Scientist: The surface in question is a patch of strands and loops on a VCBS repeat protein from Pelolinea submarina, and the binder meant to cover it is a 74-residue miniprotein.

The target sequence is: MYVLPSTGAAFGAAQKWSDGVCQQGCFYADVTGDGLADFIAHDNDGLNVLPSTGSSFGPYSNWSGGPVACDEGCYFADADGDGKADFIAQDMDGIYVLLSNGSSFGAPANCTNGTTVLCDLGCFLGDVTGNGAADFIAQDDDGIWVVPAQ

The binder starts as: GVKIKGIRLKFQQHGHDQDVDVEVEDEDGGPPRLFNALLTPNRLIIAQQYYNDDDEDEDLEIVTAIAEAIAKLQ

Backbone model:
């Protein structure tokens, strides 16, 4: 994992902040709620988080307590409006949310009551309900479907 | 070093920052190398998705090329 400082018009020399890699996907989100994007590795053993200090990443820790699956899509957004990014998993049996408490992710909660949500034309995250919490937005052949996270 | 055929960038807004999905295609026609980056006002952060090649000199060369491609679009 490399970090390049900005000089305003260009980037400086790359600096290696971590040996961290991600097996299934790499994500950046403020899961601790401190205003700094953290590194999240989706690995075979679950969601591993390297908190940002603003000048380094780490230490590495597993926040999910075991493997997680998001076969149709994996996302990070503030789903409950508490200022911490949460994990959102799209699977064939719906949309699951694992809420961040700032040091770990909670148990999966199905936000669609087991109803499949597929995004044939696109998946999006944003607060379209105006409540400060991100909503899951799916577009398919029949239109746009909004799943409020809370 | 690795000869790069192309770099594909997909920018998405992430608060005051941008997420950048990166695909690096080399001239040898293998599967694209995958990176995820965060572009902030002060820095660019680049992480590689898991890859069996552990040649650090090639990785730095690719990271530098990604940074140059992003800089051209700013």
């Amino acid at each position: 994992m490399y970090v390049l400082p900005s000089t305003g018009a260009a980037f400086g020399a790359a600096q290696k902040w971590s040996d961290g890699v991600c097996q299934q996907g790499c994500f950046y989100a403020d899961v601790t709620g401190d205003g700094l994007a953290d590194f999240i590795a989706h690995d075979n053993d679950g969601l591993n988080v390297l908190p940002s200090t603003g000048s380094s990443f780490g230490p590495y820790s597993n926040w999910s307590g075991g493997p997680v699956a998001c076969d149709e899509g994996c996302y990070f957004a503030d789903a409950d409006g508490d200022g911490k990014a949460d994990f959102i998993a799209q699977d064939m049996d719906g949309i699951y949310v694992l809420l961040s408490n700032g040091s770990s992710f909670g148990a999966p909660a199905n936000c669609t009551n087991g109803t499949t949500v597929l995004c044939d034309l696109g998946c999006f995250l944003g607060d379209v309900t105006g409540n400060g919490a991100a909503d899951f937005i799916a577009q398919d052949d029949d239109g746009i479907w909004v799943v409020p996270a809370q | 070093g690795v000869k790069i055929k192309g770099i594909r960038l997909k920018f998405q807004q992430h608060g005051h920052d941008q997420d950048v999905d990166v695909e690096v295609e080399d001239e040898d026609g293998g599967p694209p190398r995958l990176f995820n980056a965060l572009l902030t006002p002060n820095r660019l952060i680049i992480a590689q998705q898991y890859y069996n090649d552990d040649d650090e000199d090639e990785d730095l060369e690719i990271v530098t090329a990604i940074a140059e491609a992003i800089a051209k679009l700013q």

Colleague: All structures and binding changes here are computed, not measured. Mutations are always in the binder, and the residues they contact are the target's. Each mutant is compared with the parent, the best design so far.

Scientist: Asn36 sits in the third strand, with no contacts to assign because the starting design has no reliable pose. Would Asn36Lys change predicted binding?

Colleague: Yes, predicted binding strengthens, and this mutant becomes the parent. Lys36 rests against the target's Cys26 and Tyr28, and its backbone hydrogen-bonds to Tyr28. Its long aliphatic stem probably supplies packing that asparagine cannot.

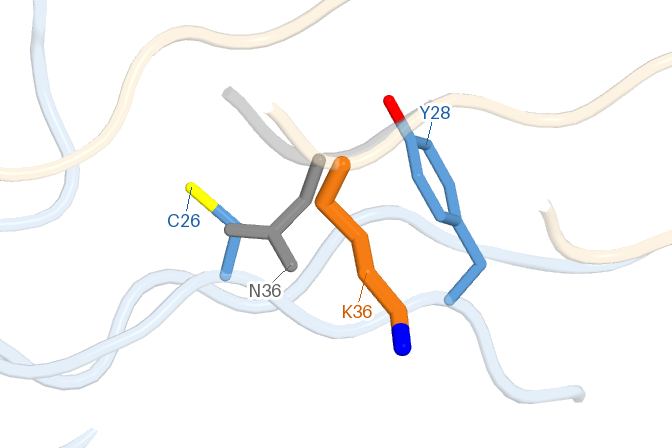
Asn36Lys beside target Cys26 and Tyr28, with the old side chain gray, the new one orange and target residues blue. Only one of the repeated predictions is pictured each time, with dashes for its possible hydrogen bonds; the text follows the consensus of the predictions, so the two can differ.

Scientist: Leu38 lies against Tyr28, Leu44 in the fourth strand against Leu4 and Phe11, and Ala71 in the helix against Phe11. Is Leu38Met/Leu44Trp/Ala71Met a predicted downgrade?

Colleague: Yes, a large one, with no dependable pose. Tryptophan may be too bulky where Leu44 also pairs its backbone with Leu4, but any of the three could be responsible.

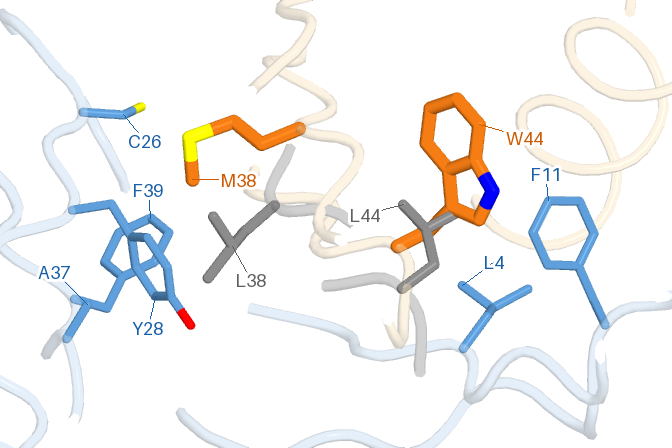
Leu44Trp and Leu38Met with target Leu4, Phe11 and Tyr28.

Scientist: Leu39 touches Phe11, Leu44 touches Leu4 and Phe11, and Ala47 touches the target's Cys26 and Phe39. Is Leu39Phe/Leu44Met/Ala47Leu predicted to be an improvement?

Colleague: No, a big step backward, and the placement becomes uncertain. All three remain hydrophobic, which suggests that shape matters too.

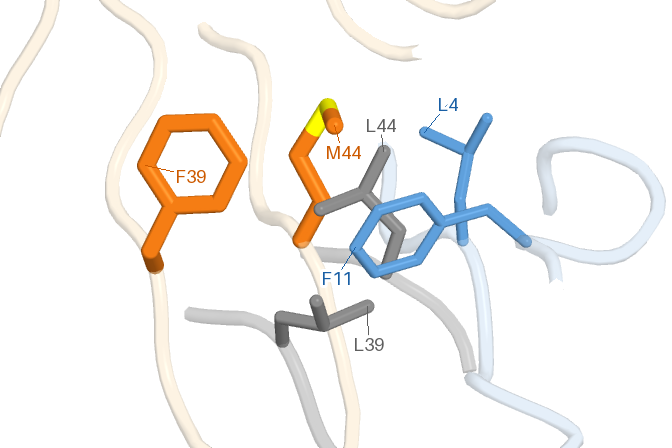
Leu44Met and Leu39Phe with target Leu4 and Phe11.

Scientist: Is Leu44Met alone, at that contact with Leu4 and Phe11, predicted to bind more weakly or more strongly?

Colleague: More weakly, by prediction, and without a settled pose. Branched leucine probably fits against those residues better than flexible methionine.

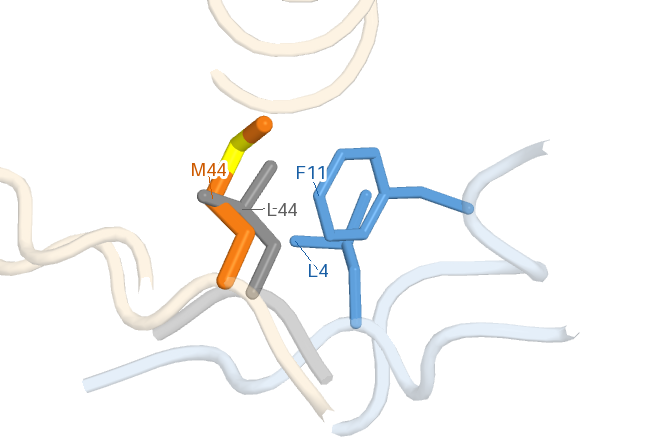
Leu44Met with target Leu4 and Phe11.

Scientist: Is Ala47Ser, in the fourth strand against the target's Cys26 and Phe39, deleterious to modelled binding?

Colleague: Yes, and the pose is again unresolved. Serine adds only a hydroxyl, but burying one among nonpolar groups probably costs favorable interactions with water.

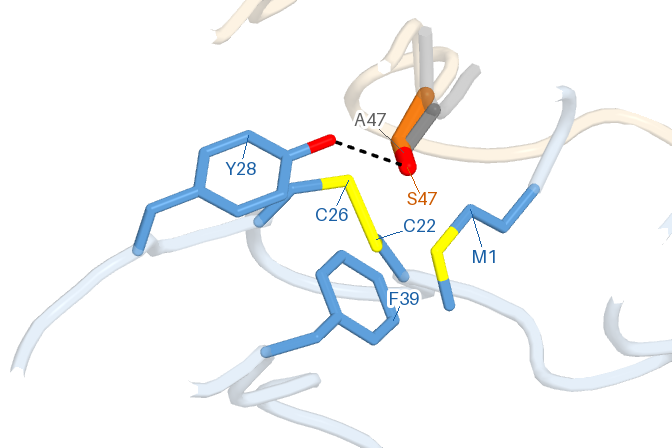
Ala47Ser with target Met1, Cys26 and Phe39.

Scientist: Ala47Glu/Asp59Asn/Ala71Thr changes that same alanine and two helix residues, Asp59 against Tyr2 and Ala71 against Phe11. Is it worth keeping?

Colleague: No, predicted binding falls sharply and no clear pose emerges. A buried charge at 47 is a plausible cause, though it isn't isolated.

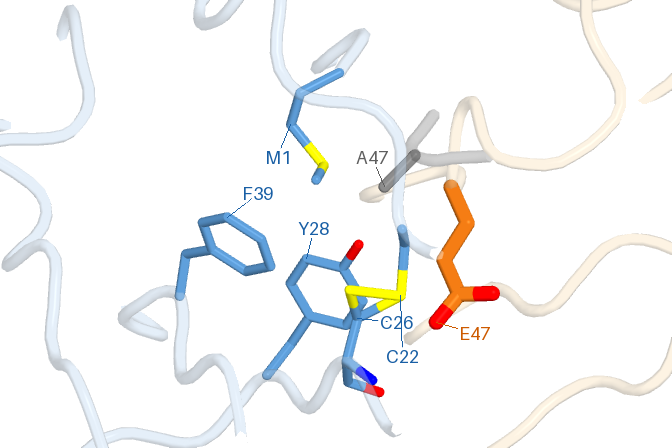
Ala47Glu with target Met1, Cys26 and Phe39.

Scientist: His14 in the first strand only grazes Tyr28, Ala29 and Ala37, while Leu73 in the helix has no lasting contact. Would His14Asn/Leu73Ala alter computed binding?

Colleague: Yes, it is predicted to bind more strongly, and both mutations carry forward. Asn14 hydrogen-bonds to the backbone of Tyr28, and Ala73 stays clear. The new bond is the likelier explanation, though the two change together.

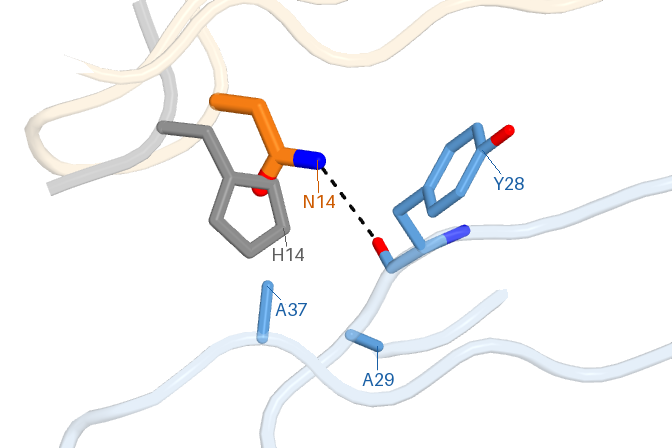
His14Asn with target Tyr28, Ala29 and Ala37.

Scientist: The binder's Ala37 brushes Tyr28, Ala47 now meets the target's Met1 and Phe39, and Ile70 meets Phe11. Should Ala37Val/Ala47Lys/Ile70Val be considered a downgrade?

Colleague: Yes, a severe one in the predictions, with no trustworthy pose. Lysine may be too long and charged for position 47, but the valines could contribute.

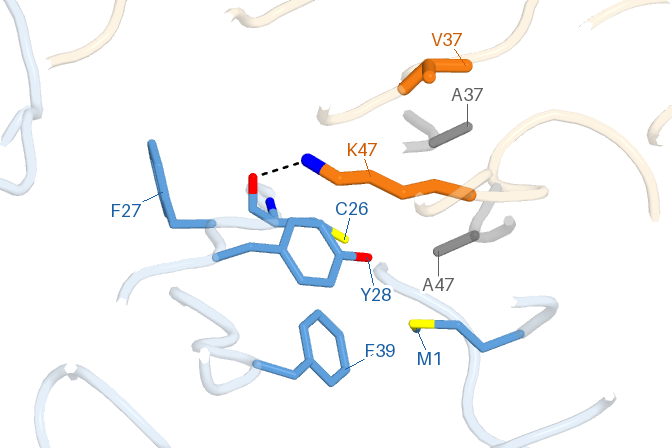
Ala47Lys and Ala37Val with target Met1, Tyr28 and Phe39.

Scientist: Lys36 contacts Cys26 and Tyr28, and Val63 contacts Tyr2. Arg43 lies on Val3 and hydrogen-bonds to Ser52 and the Gly54 backbone. Is Lys36Met/Arg43Gln/Val63Tyr expected to improve on the parent?

Colleague: No, it is predicted to be far worse. Met36 and Tyr63 preserve their positions' contacts, while Gln43 touches Val3 and Trp17 but loses both hydrogen bonds. Elsewhere, Tyr50 gains Gly25 and Asp59 leaves Tyr2. Glutamine's shorter reach may matter, though it isn't tested alone.

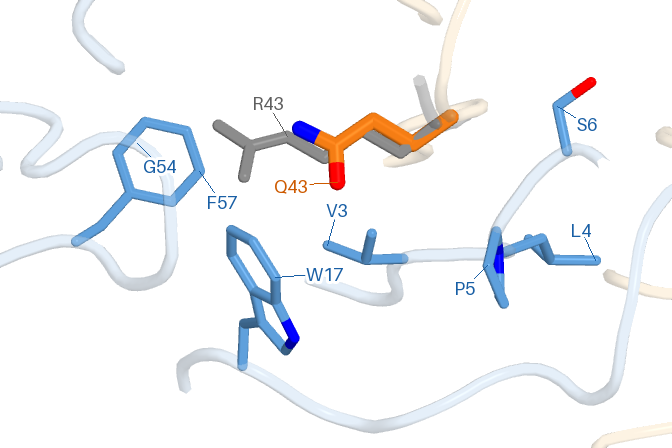
Arg43Gln with target Val3, Trp17 and Gly54.

Scientist: Leu38, in the third strand, leans on Tyr28. Is Leu38Ile expected to bind more weakly or more strongly?

Colleague: Much more weakly, the predictions suggest, with no reliable pose. Isoleucine is the same size but branches closer to the backbone, which probably spoils the fit against the ring.

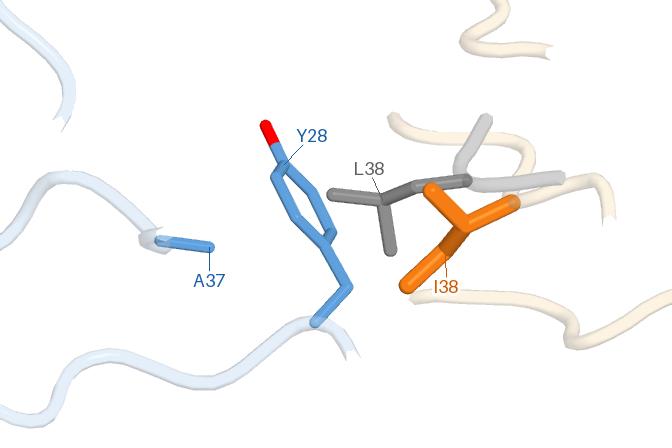
Leu38Ile with target Tyr28 and Ala37.

Scientist: Ile45, in the fourth strand, contacts Met1, Val3, Tyr28 and Phe57. Is Ile45Lys deleterious?

Colleague: Yes, heavily so in the model, and the binder has no definite placement. A charged amine presumably cannot be accommodated in that hydrophobic cluster.

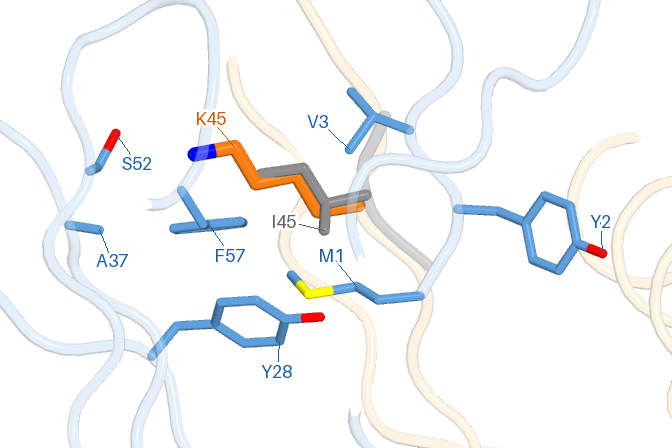
Ile45Lys with target Met1, Val3, Tyr28 and Phe57.

Scientist: Asn42, in a loop, makes a backbone-to-backbone hydrogen bond with the target's Ser6. Would Asn42Glu be worth keeping?

Colleague: Yes, predicted binding improves, making this the parent. Glu42 keeps that bond. The Ala47 backbone gains one to Tyr28, while Ile45 leaves Met1 and Asp59 loosens from Tyr2. The binder may sit slightly differently, but the contacts don't explain why glutamate helps.

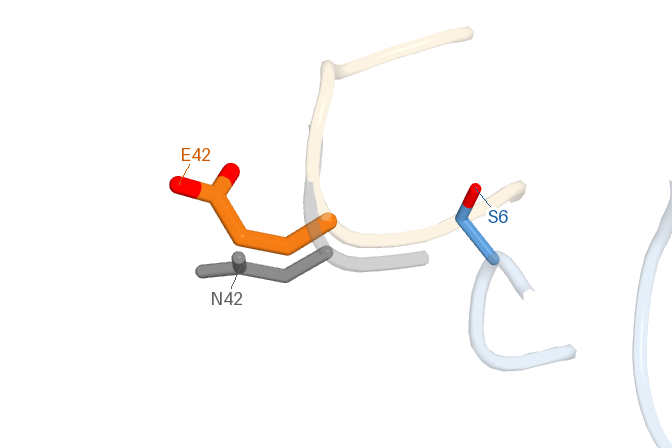
Asn42Glu with target Ser6.

Scientist: Gly6 and Lys10, in the binder's first strand, have no persistent contacts, and Leu39 touches Phe11. Is Gly6Ser/Lys10Leu/Leu39Met predicted to bind any differently?

Colleague: Yes, more strongly by prediction, and all three are retained. Met39 still touches Phe11, and the other two stay off the target. Better packing or a steadier binder strand is possible, but the contacts don't show the cause.

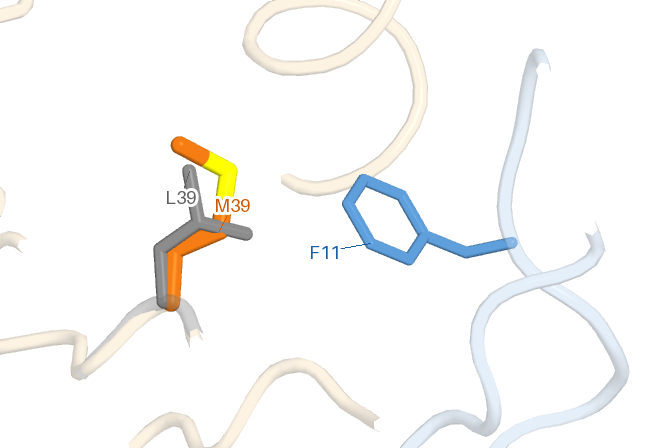
Leu39Met with target Phe11.

Scientist: Tyr51, in a loop, has no regular contact, Asp59 skims Tyr2, and Ala71 meets Phe11. Is Tyr51Pro/Asp59Trp/Ala71Val a predicted downgrade?

Colleague: Yes, a major one. Trp59 lies on Tyr2, Val71 reaches Ala10 as well as Phe11, and Pro51 stays clear. Despite other gains, Ala47 loses Met1, Tyr50 loses Val21, and Gln49 loses its hydrogen bond to the Gln24 backbone. Added bulk may displace the binder.

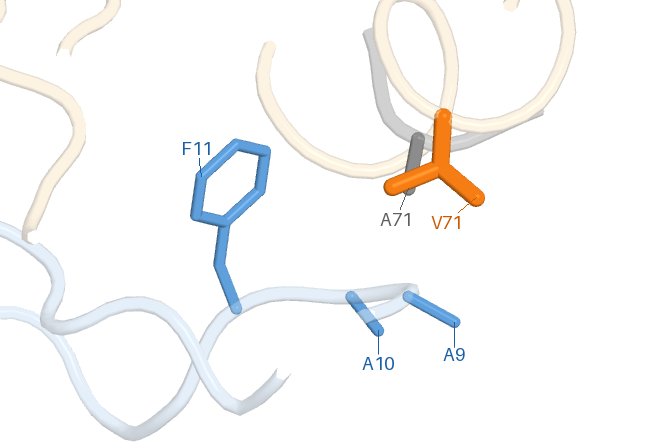
Ala71Val with target Ala9, Ala10 and Phe11.

Scientist: Is Asp59Trp/Ala71Val, changing just those helix positions by Tyr2 and Phe11, expected to beat the parent?

Colleague: No, it also falls far behind, so the setback doesn't require proline. Trp59 touches Tyr2 and Val21, and Val71 touches Ala10 and Phe11. Gln49 shifts from Cys22 and Gln24 to Cys26, and Tyr50 again loses Val21. Tryptophan may be crowding that loop, though this pair cannot separate it from valine.

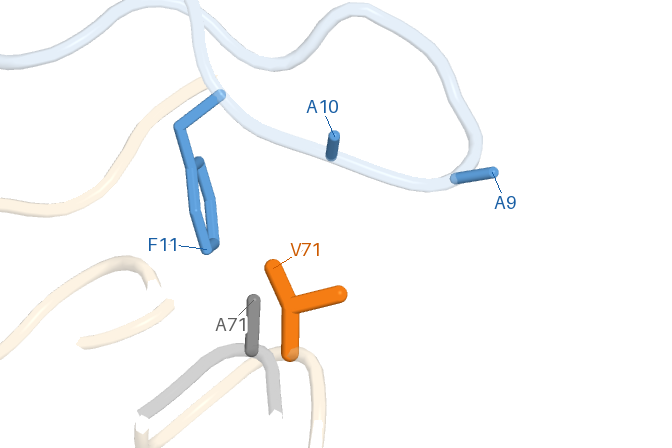
Ala71Val with target Ala9, Ala10 and Phe11.

Scientist: The binder's Ala37 is marginally against Tyr28, Val63 is against Tyr2, and Ala71 is against Phe11. Is Ala37Lys/Val63Ile/Ala71Lys predicted to bind more weakly or more strongly?

Colleague: Far more weakly, the predictions say, with no convincing pose. Long, charged side chains may not fit beside those aromatic rings, but no single mutation can be blamed.

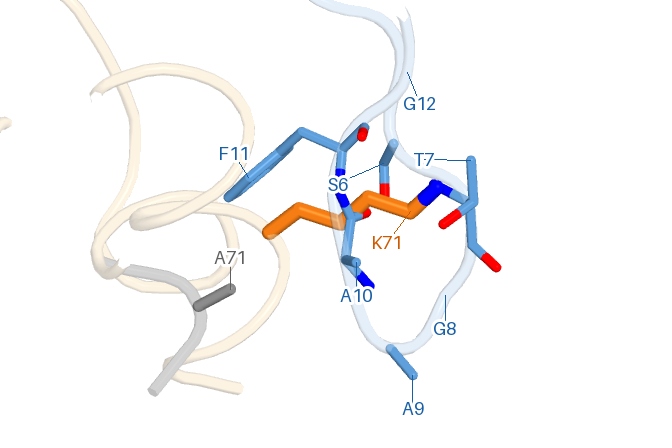
Ala71Lys laid onto the parent's pose, with target Ala10 and Phe11.

Scientist: Glu42 pairs its backbone with the target's Ser6. Is Glu42Arg deleterious?

Colleague: Yes, predicted binding declines. The backbone bond survives, but Ala47 loses Met1 and Tyr50 loses Val21. Glutamate outperforms both asparagine and arginine, so negative charge may help, although no partner for it is evident.

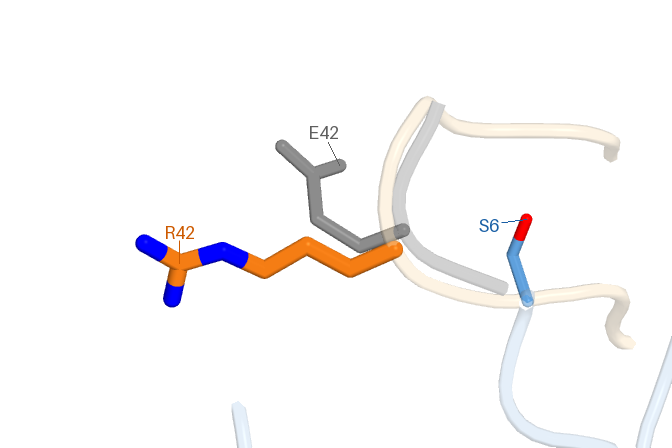
Glu42Arg with target Ser6.

Scientist: Gln49, in a loop, touches Cys22 and hydrogen-bonds to the Gln24 backbone. Tyr51 is free of steady contact, and Ala71 meets Phe11. Is Gln49Tyr/Tyr51Pro/Ala71Val worth keeping?

Colleague: Yes, modelled binding improves, and this becomes the parent. Tyr49 spreads over Cys22, Gly25 and Cys26 and hydrogen-bonds to the Cys26 backbone. Val71 covers Ala10 and Phe11, while Pro51 stays clear. Nearby, Tyr50 trades Val21 for Gln23. Tyrosine's flat ring plausibly suits this stretch, though it isn't isolated here. Since Pro51 and Val71 are tolerated, Trp59 is the likelier cause of the earlier losses.

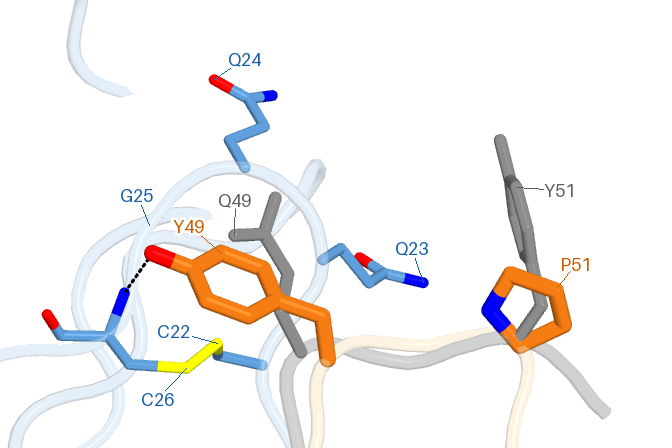
Gln49Tyr and Tyr51Pro with target Cys22, Gln24, Gly25 and Cys26.

Scientist: Would Tyr49Ile, replacing that ring against Cys22, Gly25 and Cys26, change modelled binding?

Colleague: Yes, it is predicted to weaken it greatly. Ile49 touches only Cys26 and makes no hydrogen bond. Ala47 loses Met1 and its bond to Tyr28, and Ala67 leaves Phe11. The site appears to reward reach and hydrogen bonding, which isoleucine lacks.

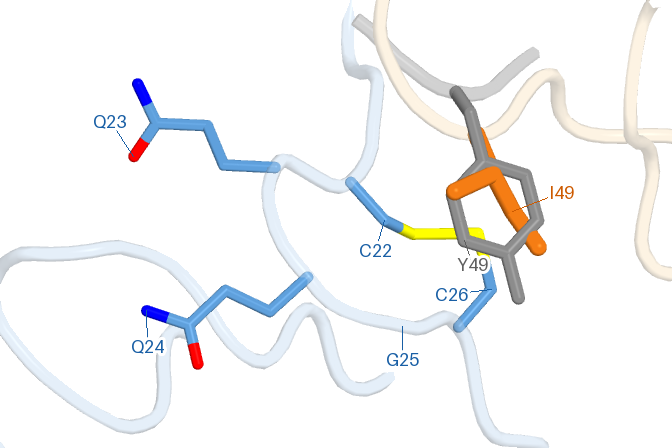
Tyr49Ile with target Cys22, Gly25 and Cys26.

Scientist: Which design comes out best overall?

Colleague: The parent produced by Gln49Tyr/Tyr51Pro/Ala71Val, which also carries Gly6Ser, Lys10Leu, His14Asn, Asn36Lys, Leu39Met, Asn42Glu and Leu73Ala. It is predicted to bind far better than the start, with a well-defined interface.

Its sequence is: GVKIKSIRLLFQQNGHDQDVDVEVEDEDGGPPRLFKALMTPERLIIAQYYPNDDDEDEDLEIVTAIAEAIVKAQ

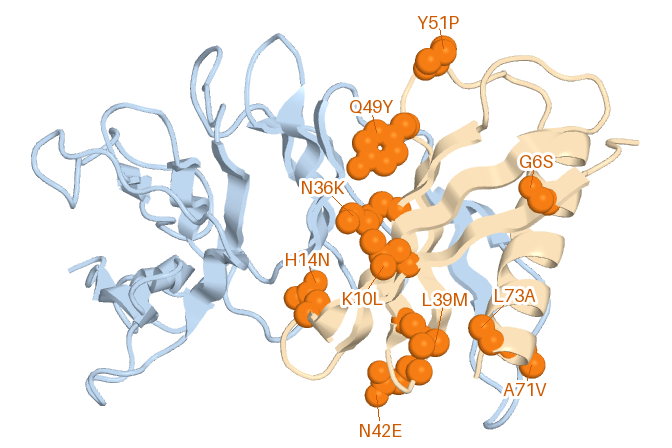
The final complex, with the target pale blue, the binder pale orange and side chains that differ from the start as orange spheres.

Scientist: So what does this target want from a binder?

Colleague: The predictions favor a strand paired with the target's first strand, through backbone bonds from Leu44 to Leu4 and Ile46 to Tyr2, extended by Glu42 to Ser6. Its side chains need closely fitting nonpolar shapes: leucine at 44, isoleucine at 45 and little alanine at 47.

Around the target's Tyr28, they favor a long side chain at 36, leucine at 38 and a hydrogen-bonding asparagine at 14. Tyrosine at 49 suits the stretch from Cys22 to Cys26, glutamate is preferred at 42, and Arg43 lies on Val3 and Trp17. The binder's Met39, Ala67 and Val71 cover Phe11, while Asp59, Leu60 and Val63 meet Tyr2, and Glu56 forms a salt bridge with Lys16.

They disfavor lysine at 45, serine at 47, arginine at 42 and, less certainly, larger residues at 47 or tryptophan at 59. Hydrophobic character alone is not enough, since isoleucine at 38 or 49 and methionine at 44 each weaken predicted binding.